# Substitutions in a minibinder against an archaeal transglutaminase-like protein

The target, an archaeal transglutaminase-like domain-containing protein, is represented by this sequence: MNLRTLWSAVARWTPWVFVAPRRYVGRGTKWGTFDFESWTERYEWREDEWNGWFDVARTPGETVEAETGDCEDYALVAASWALARGRTPVGLGFCFTSRLPVPRHAIAYDRDRVYSSGEVREESVDAFLDRTEYTWALRRRLA

The starting design is a helical minibinder of 91 residues: MTRDEKIVDVLKRLIDLLKQQRRLDDRAREGGEPDEEEQEEVRRKMEELAKEIGMTYEELMQVIFDNLDDDGNPSEEQAQAFLDRMRKHFQ

Folding the sequences together gives this model.
Amino acid sequence: MNLRTLWSAVARWTPWVFVAPRRYVGRGTKWGTFDFESWTERYEWREDEWNGWFDVARTPGETVEAETGDCEDYALVAASWALARGRTPVGLGFCFTSRLPVPRHAIAYDRDRVYSSGEVREESVDAFLDRTEYTWALRRRLA
Amino acid sequence: MTRDEKIVDVLKRLIDLLKQQRRLDDRAREGGEPDEEEQEEVRRKMEELAKEIGMTYEELMQVIFDNLDDDGNPSEEQAQAFLDRMRKHFQ
């Protein structure tokens, strides 16, 4: 059996909705001039009700205009801004509790911050996990 | 069993678990009731498989997650890194 063929089959069966973040992250210099600090103070988090792996429903631009969204909507806006500001490494985190193999939360992170549902804190992802109910996170580095 | 045969066996069992996880995920995306017992069984089996290959559950999940590039295509770099780790583990 060709090991590469088997590994490609692993990829086919990997949960994939949240593994293609390039398609959802905003690009271009407009994100660097975006007043994220003021915007994030106006942002209203709302809870989604589905279980399972995340399903992203709107673009970062749509979320900026609405000033409201769920956890992944906020994470995508924050990551788009952080990337344009050169705050690398920048990534997304998908957070789990110890009970279920289903992600319960989404965050963005950069070199010294975590962005979570309207909150911005100067902390590492590990520090974020230590103070919340989440026990671990899958990380998707964007840059 | 040769080293490569052990790796093949691991990959086949991983594929079976990922298929099971995908069915659970598809049910949840369609608004179905989650089966907590089946979810925990998949987690337990993944944890056991990870232990067999010298990983924690979290490490194995991260490797699987990194298997896809930013556009959702298989990552040859990550696949080679995983296979190299397996070969070292089984010697």

The site includes the target's N-terminal helical stretch, with hydrophobic Leu3, Leu6, Trp7, Val10 and Trp13, as well as its Arg22, a loop around Pro101 and a strand bearing Trp136, Leu138, Arg139 and Arg140. All structures and binding outcomes here are computed, not measured. Each step alters the best design so far, the incumbent, and is compared with it.

## Asp70Glu

How does Asp70Glu alter the interaction with the target? It leaves the predicted interaction about the same and is not kept.

In the binder's loop, Asp70 forms salt bridges with target Arg22 and Arg140. The longer glutamate keeps only the first, while binder Glu47 gains one with target Arg99, which may compensate.

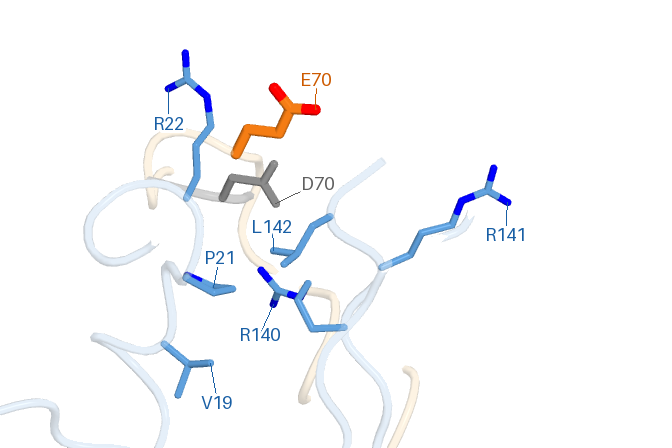
Asp70Glu near target Arg22 and Arg140, with the old side chain gray, the new one orange and target residues blue. Dashes in these pictures mark polar contacts in a single prediction; the discussion ignores those that don't recur across predictions.

## Ile15Met

Should Ile15Met go into an affinity-maturation round? It is optional, since modelled binding seems unaffected, and the incumbent stays.

Ile15, in the binder's first helix, rests against target Ala9 and Val10. Flexible methionine also reaches target Trp13, but binder Leu18 loses touch with Val10, so packing appears to be merely redistributed.

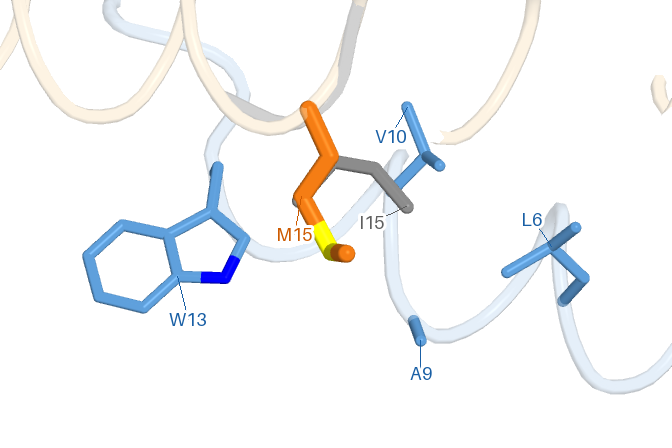
Ile15Met beside target Ala9, Val10 and Trp13.

## Arg22Ala

Can Arg22Ala be regarded as beneficial for engaging the target? No, it is predicted to be inconsequential and is set aside.

The binder's Arg22, in helix 1, lies against target Trp13 and hydrogen-bonds to the backbone of target Arg12. Alanine retains only the Trp13 contact, suggesting that the charge and hydrogen bond are dispensable.

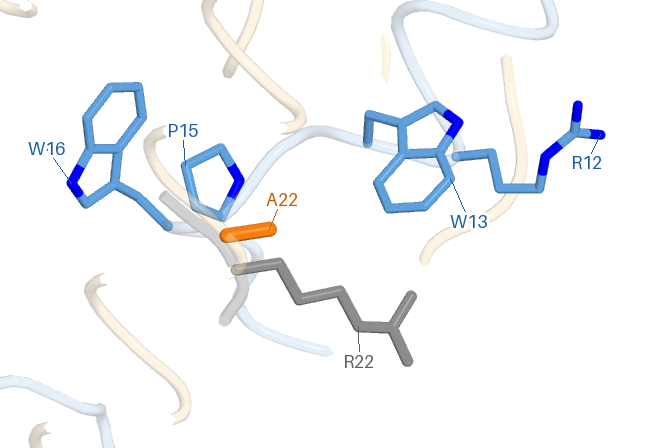
Arg22Ala beside target Arg12 and Trp13.

## Glu58Asp and Asp66Arg

If the binder carried Glu58Asp and Asp66Arg, would it bind more strongly? No, predicted binding weakens greatly, and both are dropped.

In binder helix 3, Glu58 contacts target Trp136, while Asp66 only grazes target Arg139 and Arg140. The variant cannot be placed reliably on the target. Repulsion between arginines is plausible, but this step cannot separate the two substitutions.

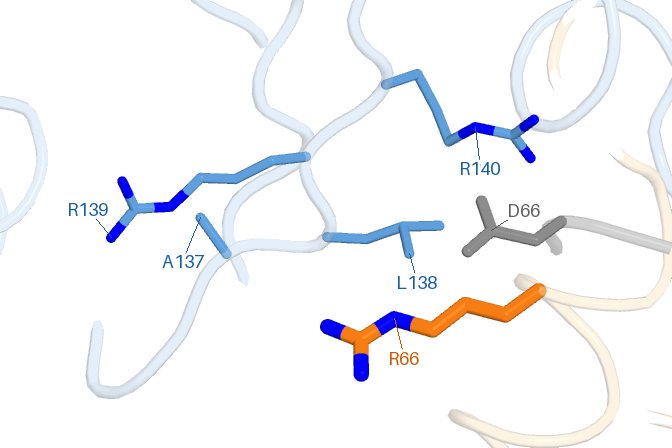
Asp66Arg near target Arg139 and Arg140.

## Asp66Phe

Is the Asp66Phe variant worse at binding than the incumbent? Yes, it is computed to be worse, so Asp66 stays.

Again no reliable binding arrangement emerges. Both replacements at this position remove a negative charge near target Arg139 and Arg140, so aspartate may offer electrostatic attraction despite scant direct contact.

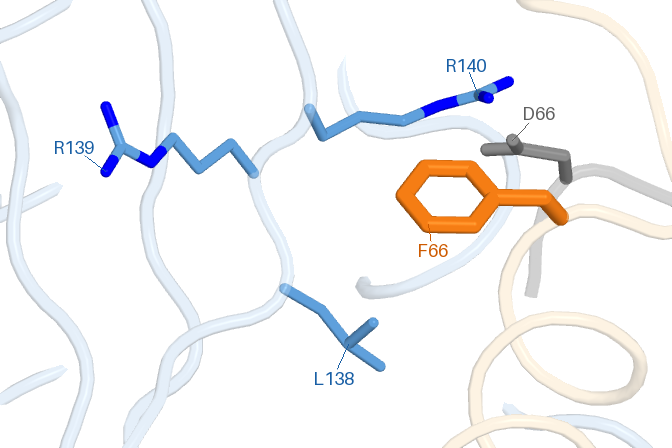
Asp66Phe near target Leu138, Arg139 and Arg140.

## Leu83Phe

Is the Leu83Phe version a better binder than the incumbent? Yes, it is predicted to be better and becomes the new incumbent.

Leu83, in binder helix 4, touches target Leu3. Phenylalanine keeps that contact and adds target Trp7, while binder Ile64 meets target Val10. The larger aromatic side chain probably covers this hydrophobic surface more fully, outweighing a lost salt bridge between binder Asp70 and target Arg140.

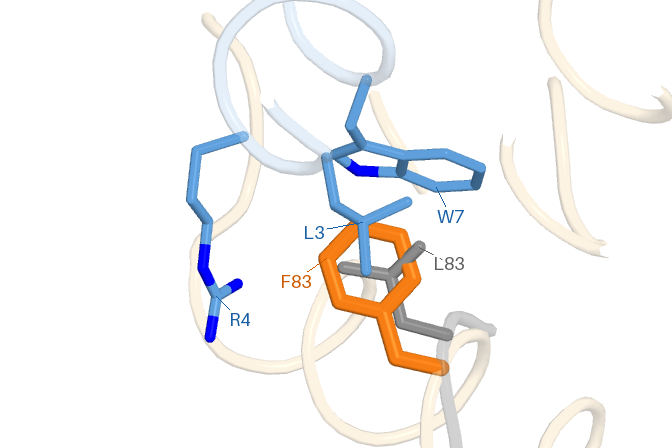
Leu83Phe beside target Leu3 and Trp7.

## Glu58Pro and Asp70Pro

How do Glu58Pro and Asp70Pro together alter the interaction? The modelled interaction is enhanced, and both are carried forward.

Pro58 contacts target Trp136, as glutamate does. Pro70 keeps the loop against target Arg22, adds target Pro21 and makes a backbone-to-backbone hydrogen bond with that arginine. Proline restricts the backbone and may hold these segments in a suitable shape, though neither substitution can be credited alone.

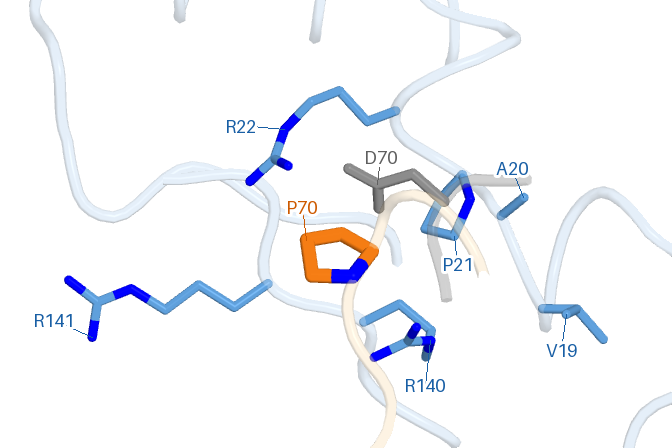
Asp70Pro beside target Pro21 and Arg22.

## Pro58Ile and Asp69Val

Should Pro58Ile and Asp69Val go into affinity maturation? No, they seem to undermine predicted binding severely and are discarded.

Binder Pro58 leans on target Trp136, and loop residue Asp69 hydrogen-bonds through its backbone to target Arg140. Neither replacement holds a stable contact, and the binder shifts, its Met61 also leaving Trp136. Either beta-branched residue might disturb the local backbone.

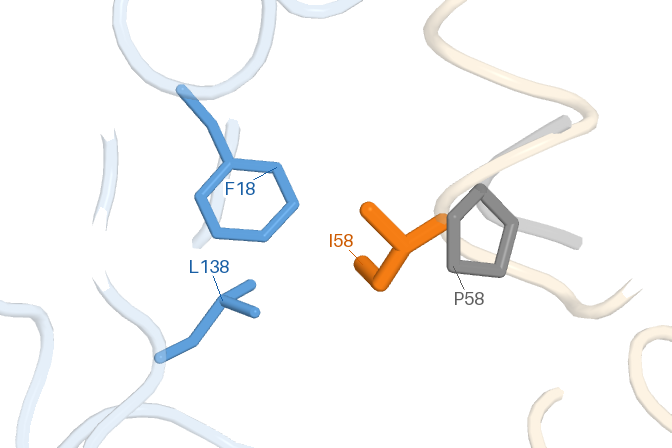
Pro58Ile near target Phe18 and Leu138, with the old binder laid onto the new pose.

## Pro74Asp

Is Pro74Asp beneficial for engaging the target? No, it makes little computed difference, and Pro74 remains.

This binder loop position gives up packing against target Trp7 for a hydrogen bond to target Ser8. The nonpolar and polar contacts appear to be of similar worth.

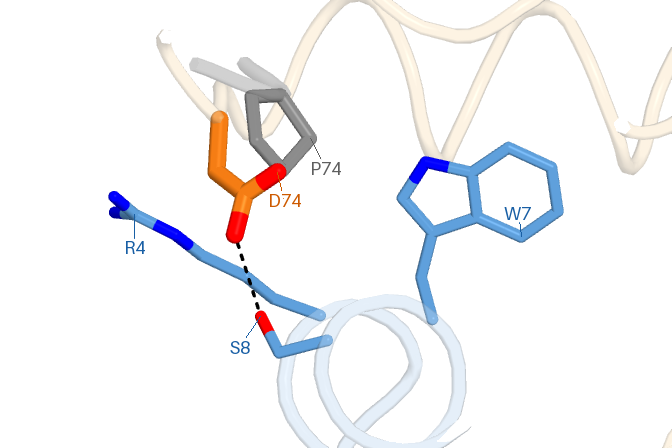
Pro74Asp beside target Trp7 and Ser8.

## Arg22Gly

Would binding get stronger with Arg22Gly? No, it is expected to weaken instead, and the incumbent stands.

The binder's Arg22 lies against target Trp13, whereas glycine makes no lasting contact. Since alanine is tolerated in an earlier step, a methyl group may suffice to touch the ring. Glycine lacks even that and may also loosen helix 1.

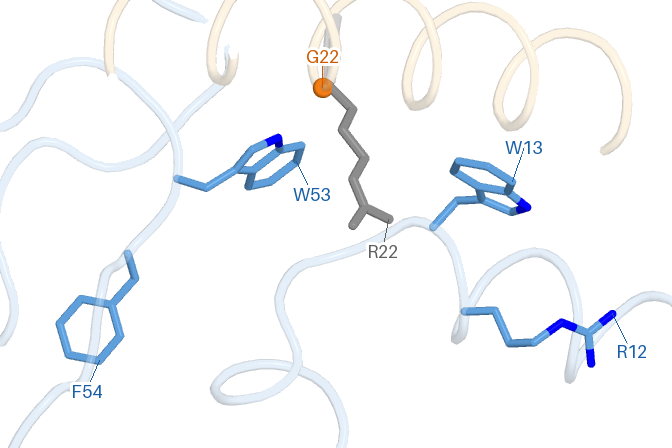
Arg22Gly near target Trp13 and Trp53.

## Gln62Val and Asp69Gln

Is the variant with Gln62Val and Asp69Gln worse at binding than the incumbent? Yes, it is predicted to be far worse and is rejected.

Gln62, in binder helix 3, lies along target Leu138 and Arg139 and hydrogen-bonds to the latter's backbone. Binder Asp69 bonds through its own backbone to target Arg140. The variant yields no trustworthy complex, leaving open which substitution does the harm.

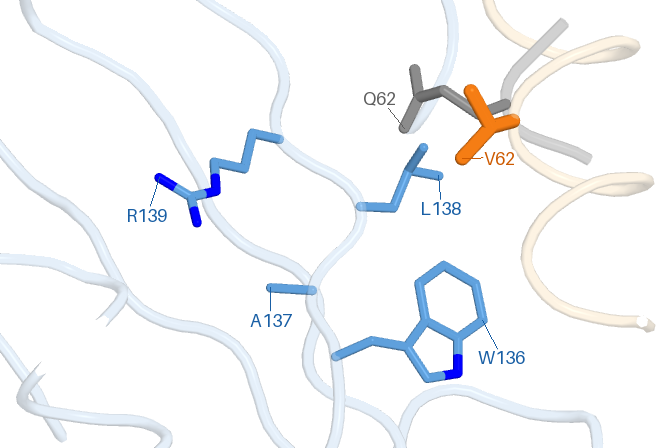
Gln62Val near target Trp136, Leu138 and Arg139.

## Gln62Val

Does Gln62Val alone make a better binder than the incumbent? No, it is modelled as a much poorer one, so Gln62 stays.

Valine only brushes target Leu138 and has no amide to bond with the backbone of target Arg139. This substitution is enough to cause a large loss, probably because the strand calls for glutamine's reach and polarity. The effect of Asp69Gln alone remains unknown.

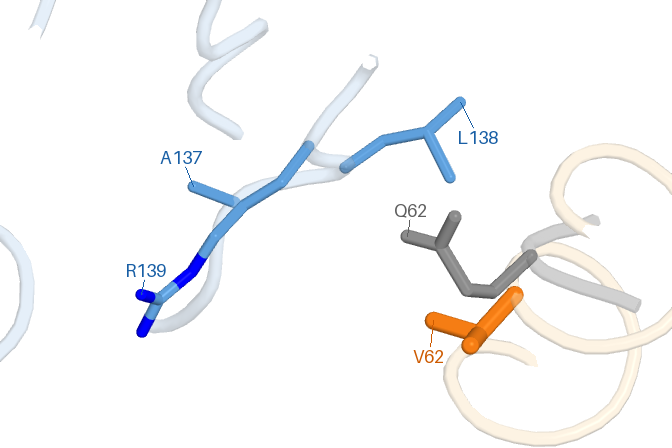
Gln62Val beside target Ala137, Leu138 and Arg139.

## Arg22Ile and Leu68Pro

What do Arg22Ile and Leu68Pro do to the interaction? The predicted interaction is sharply diminished, and neither is retained.

Binder Ile22 preserves the contact with target Trp13. In the binder's loop, Leu68 touches target Trp7 and Val19 and bonds through its backbone to target Arg140, whereas proline merely skims Arg140. Binder Pro70 also loses its hydrogen bond. The contacts point toward Leu68Pro, although it is not tested alone.

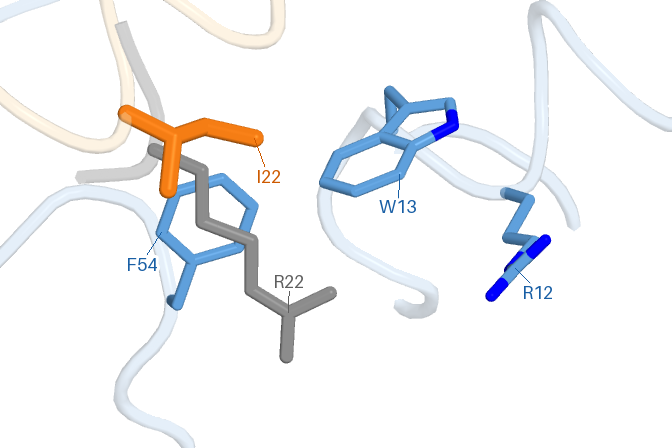
Arg22Ile beside target Arg12, Trp13 and Phe54.

## Ile64Lys

Does Ile64Lys belong in an affinity-maturation round? No, it seems to damage computed binding badly and is left out.

Both residues reach target Val10 from binder helix 3, but with lysine, binder Leu18 parts from target Thr14 and binder Gln62 from target Leu138. A likely cause is the cost of placing a charge in hydrophobic surroundings.

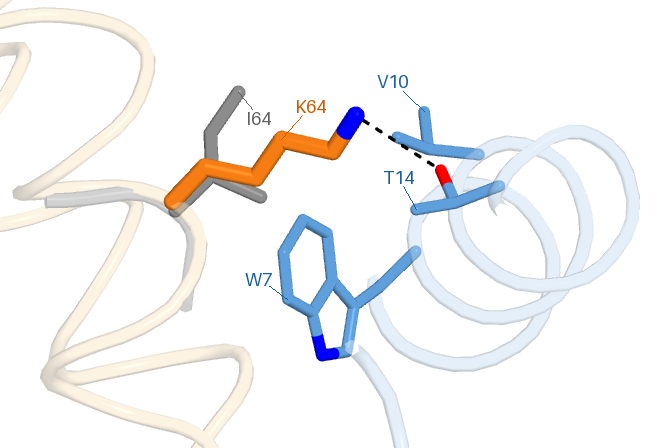
Ile64Lys near target Trp7, Val10 and Thr14.

## Met46Leu

Can Met46Leu be regarded as beneficial? Yes, it is predicted to help binding and joins the incumbent.

In binder helix 2, both side chains meet target Pro101, and binder Leu18 loses its contact with target Thr14. The contacts do not explain the gain, though the less flexible leucine may be easier to fix in place.

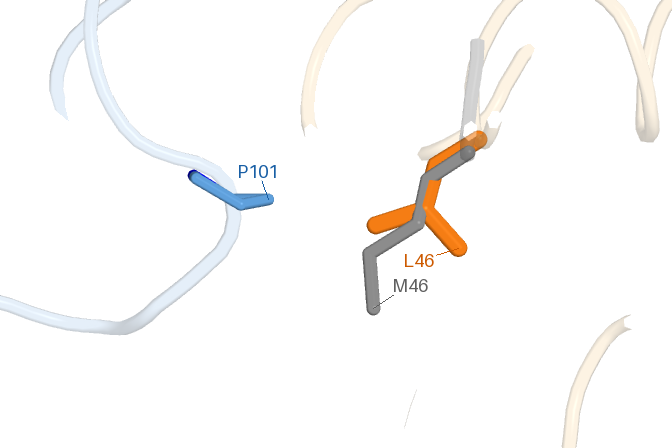
Met46Leu beside target Pro101.

## Gln39Met and Pro74Ala

If the binder carried Gln39Met and Pro74Ala, would binding strengthen? No, it is expected to stay about the same, and neither is adopted.

In binder helix 2, position 39 trades target Leu100 for Trp50 and Pro101, while Ala74 keeps proline's contact with target Trp7. Binder Asp25 gains a hydrogen bond to target Trp50, but binder Asp71 loses a salt bridge to target Arg27, so the changes may cancel.

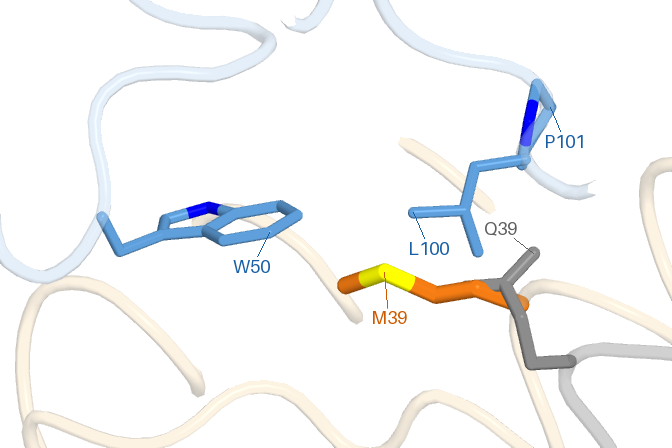
Gln39Met near target Trp50, Leu100 and Pro101.

## The resulting design

The best design carries Met46Leu, Glu58Pro, Asp70Pro and Leu83Phe. Its interface is modelled with confidence, and it is predicted to bind far better than the start.

Its sequence is: MTRDEKIVDVLKRLIDLLKQQRRLDDRAREGGEPDEEEQEEVRRKLEELAKEIGMTYPELMQVIFDNLDPDGNPSEEQAQAFFDRMRKHFQ

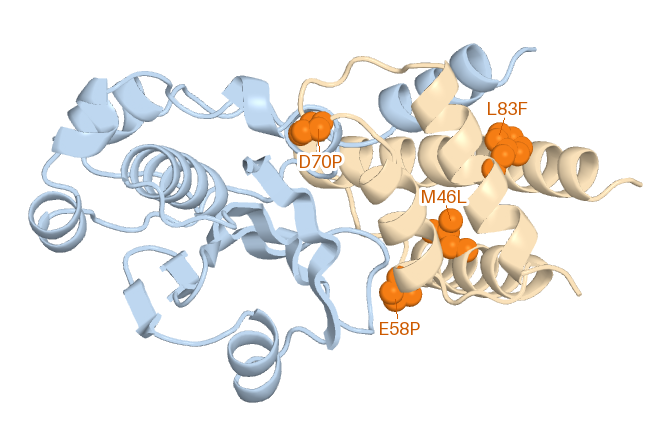
The whole final complex, with the target pale blue, the binder pale orange and side chains that differ from the start as orange spheres.

## What this target wants from a binder

Along the target's N-terminal stretch, the predictions favor hydrophobic binder residues: phenylalanine at 83, isoleucine at 64, leucine at 68, and isoleucine or methionine at 15. Binder position 22 seems to need only a side chain that touches target Trp13, while 74 tolerates variety. Against target Pro101, leucine is preferred to methionine at 46.

At the target's strand, they favor glutamine at binder position 62 for its hydrogen bond, and aspartate at 66 near the arginines. Binder Phe65 packs broadly here but is never varied. Prolines at 58 and 70 are favored as a pair.

The predictions argue against glycine at binder position 22, valine at 62, lysine at 64 and phenylalanine at 66. They also disfavor Glu58Asp with Asp66Arg, Pro58Ile with Asp69Val, and Arg22Ile with Leu68Pro, each assessed only as a pair.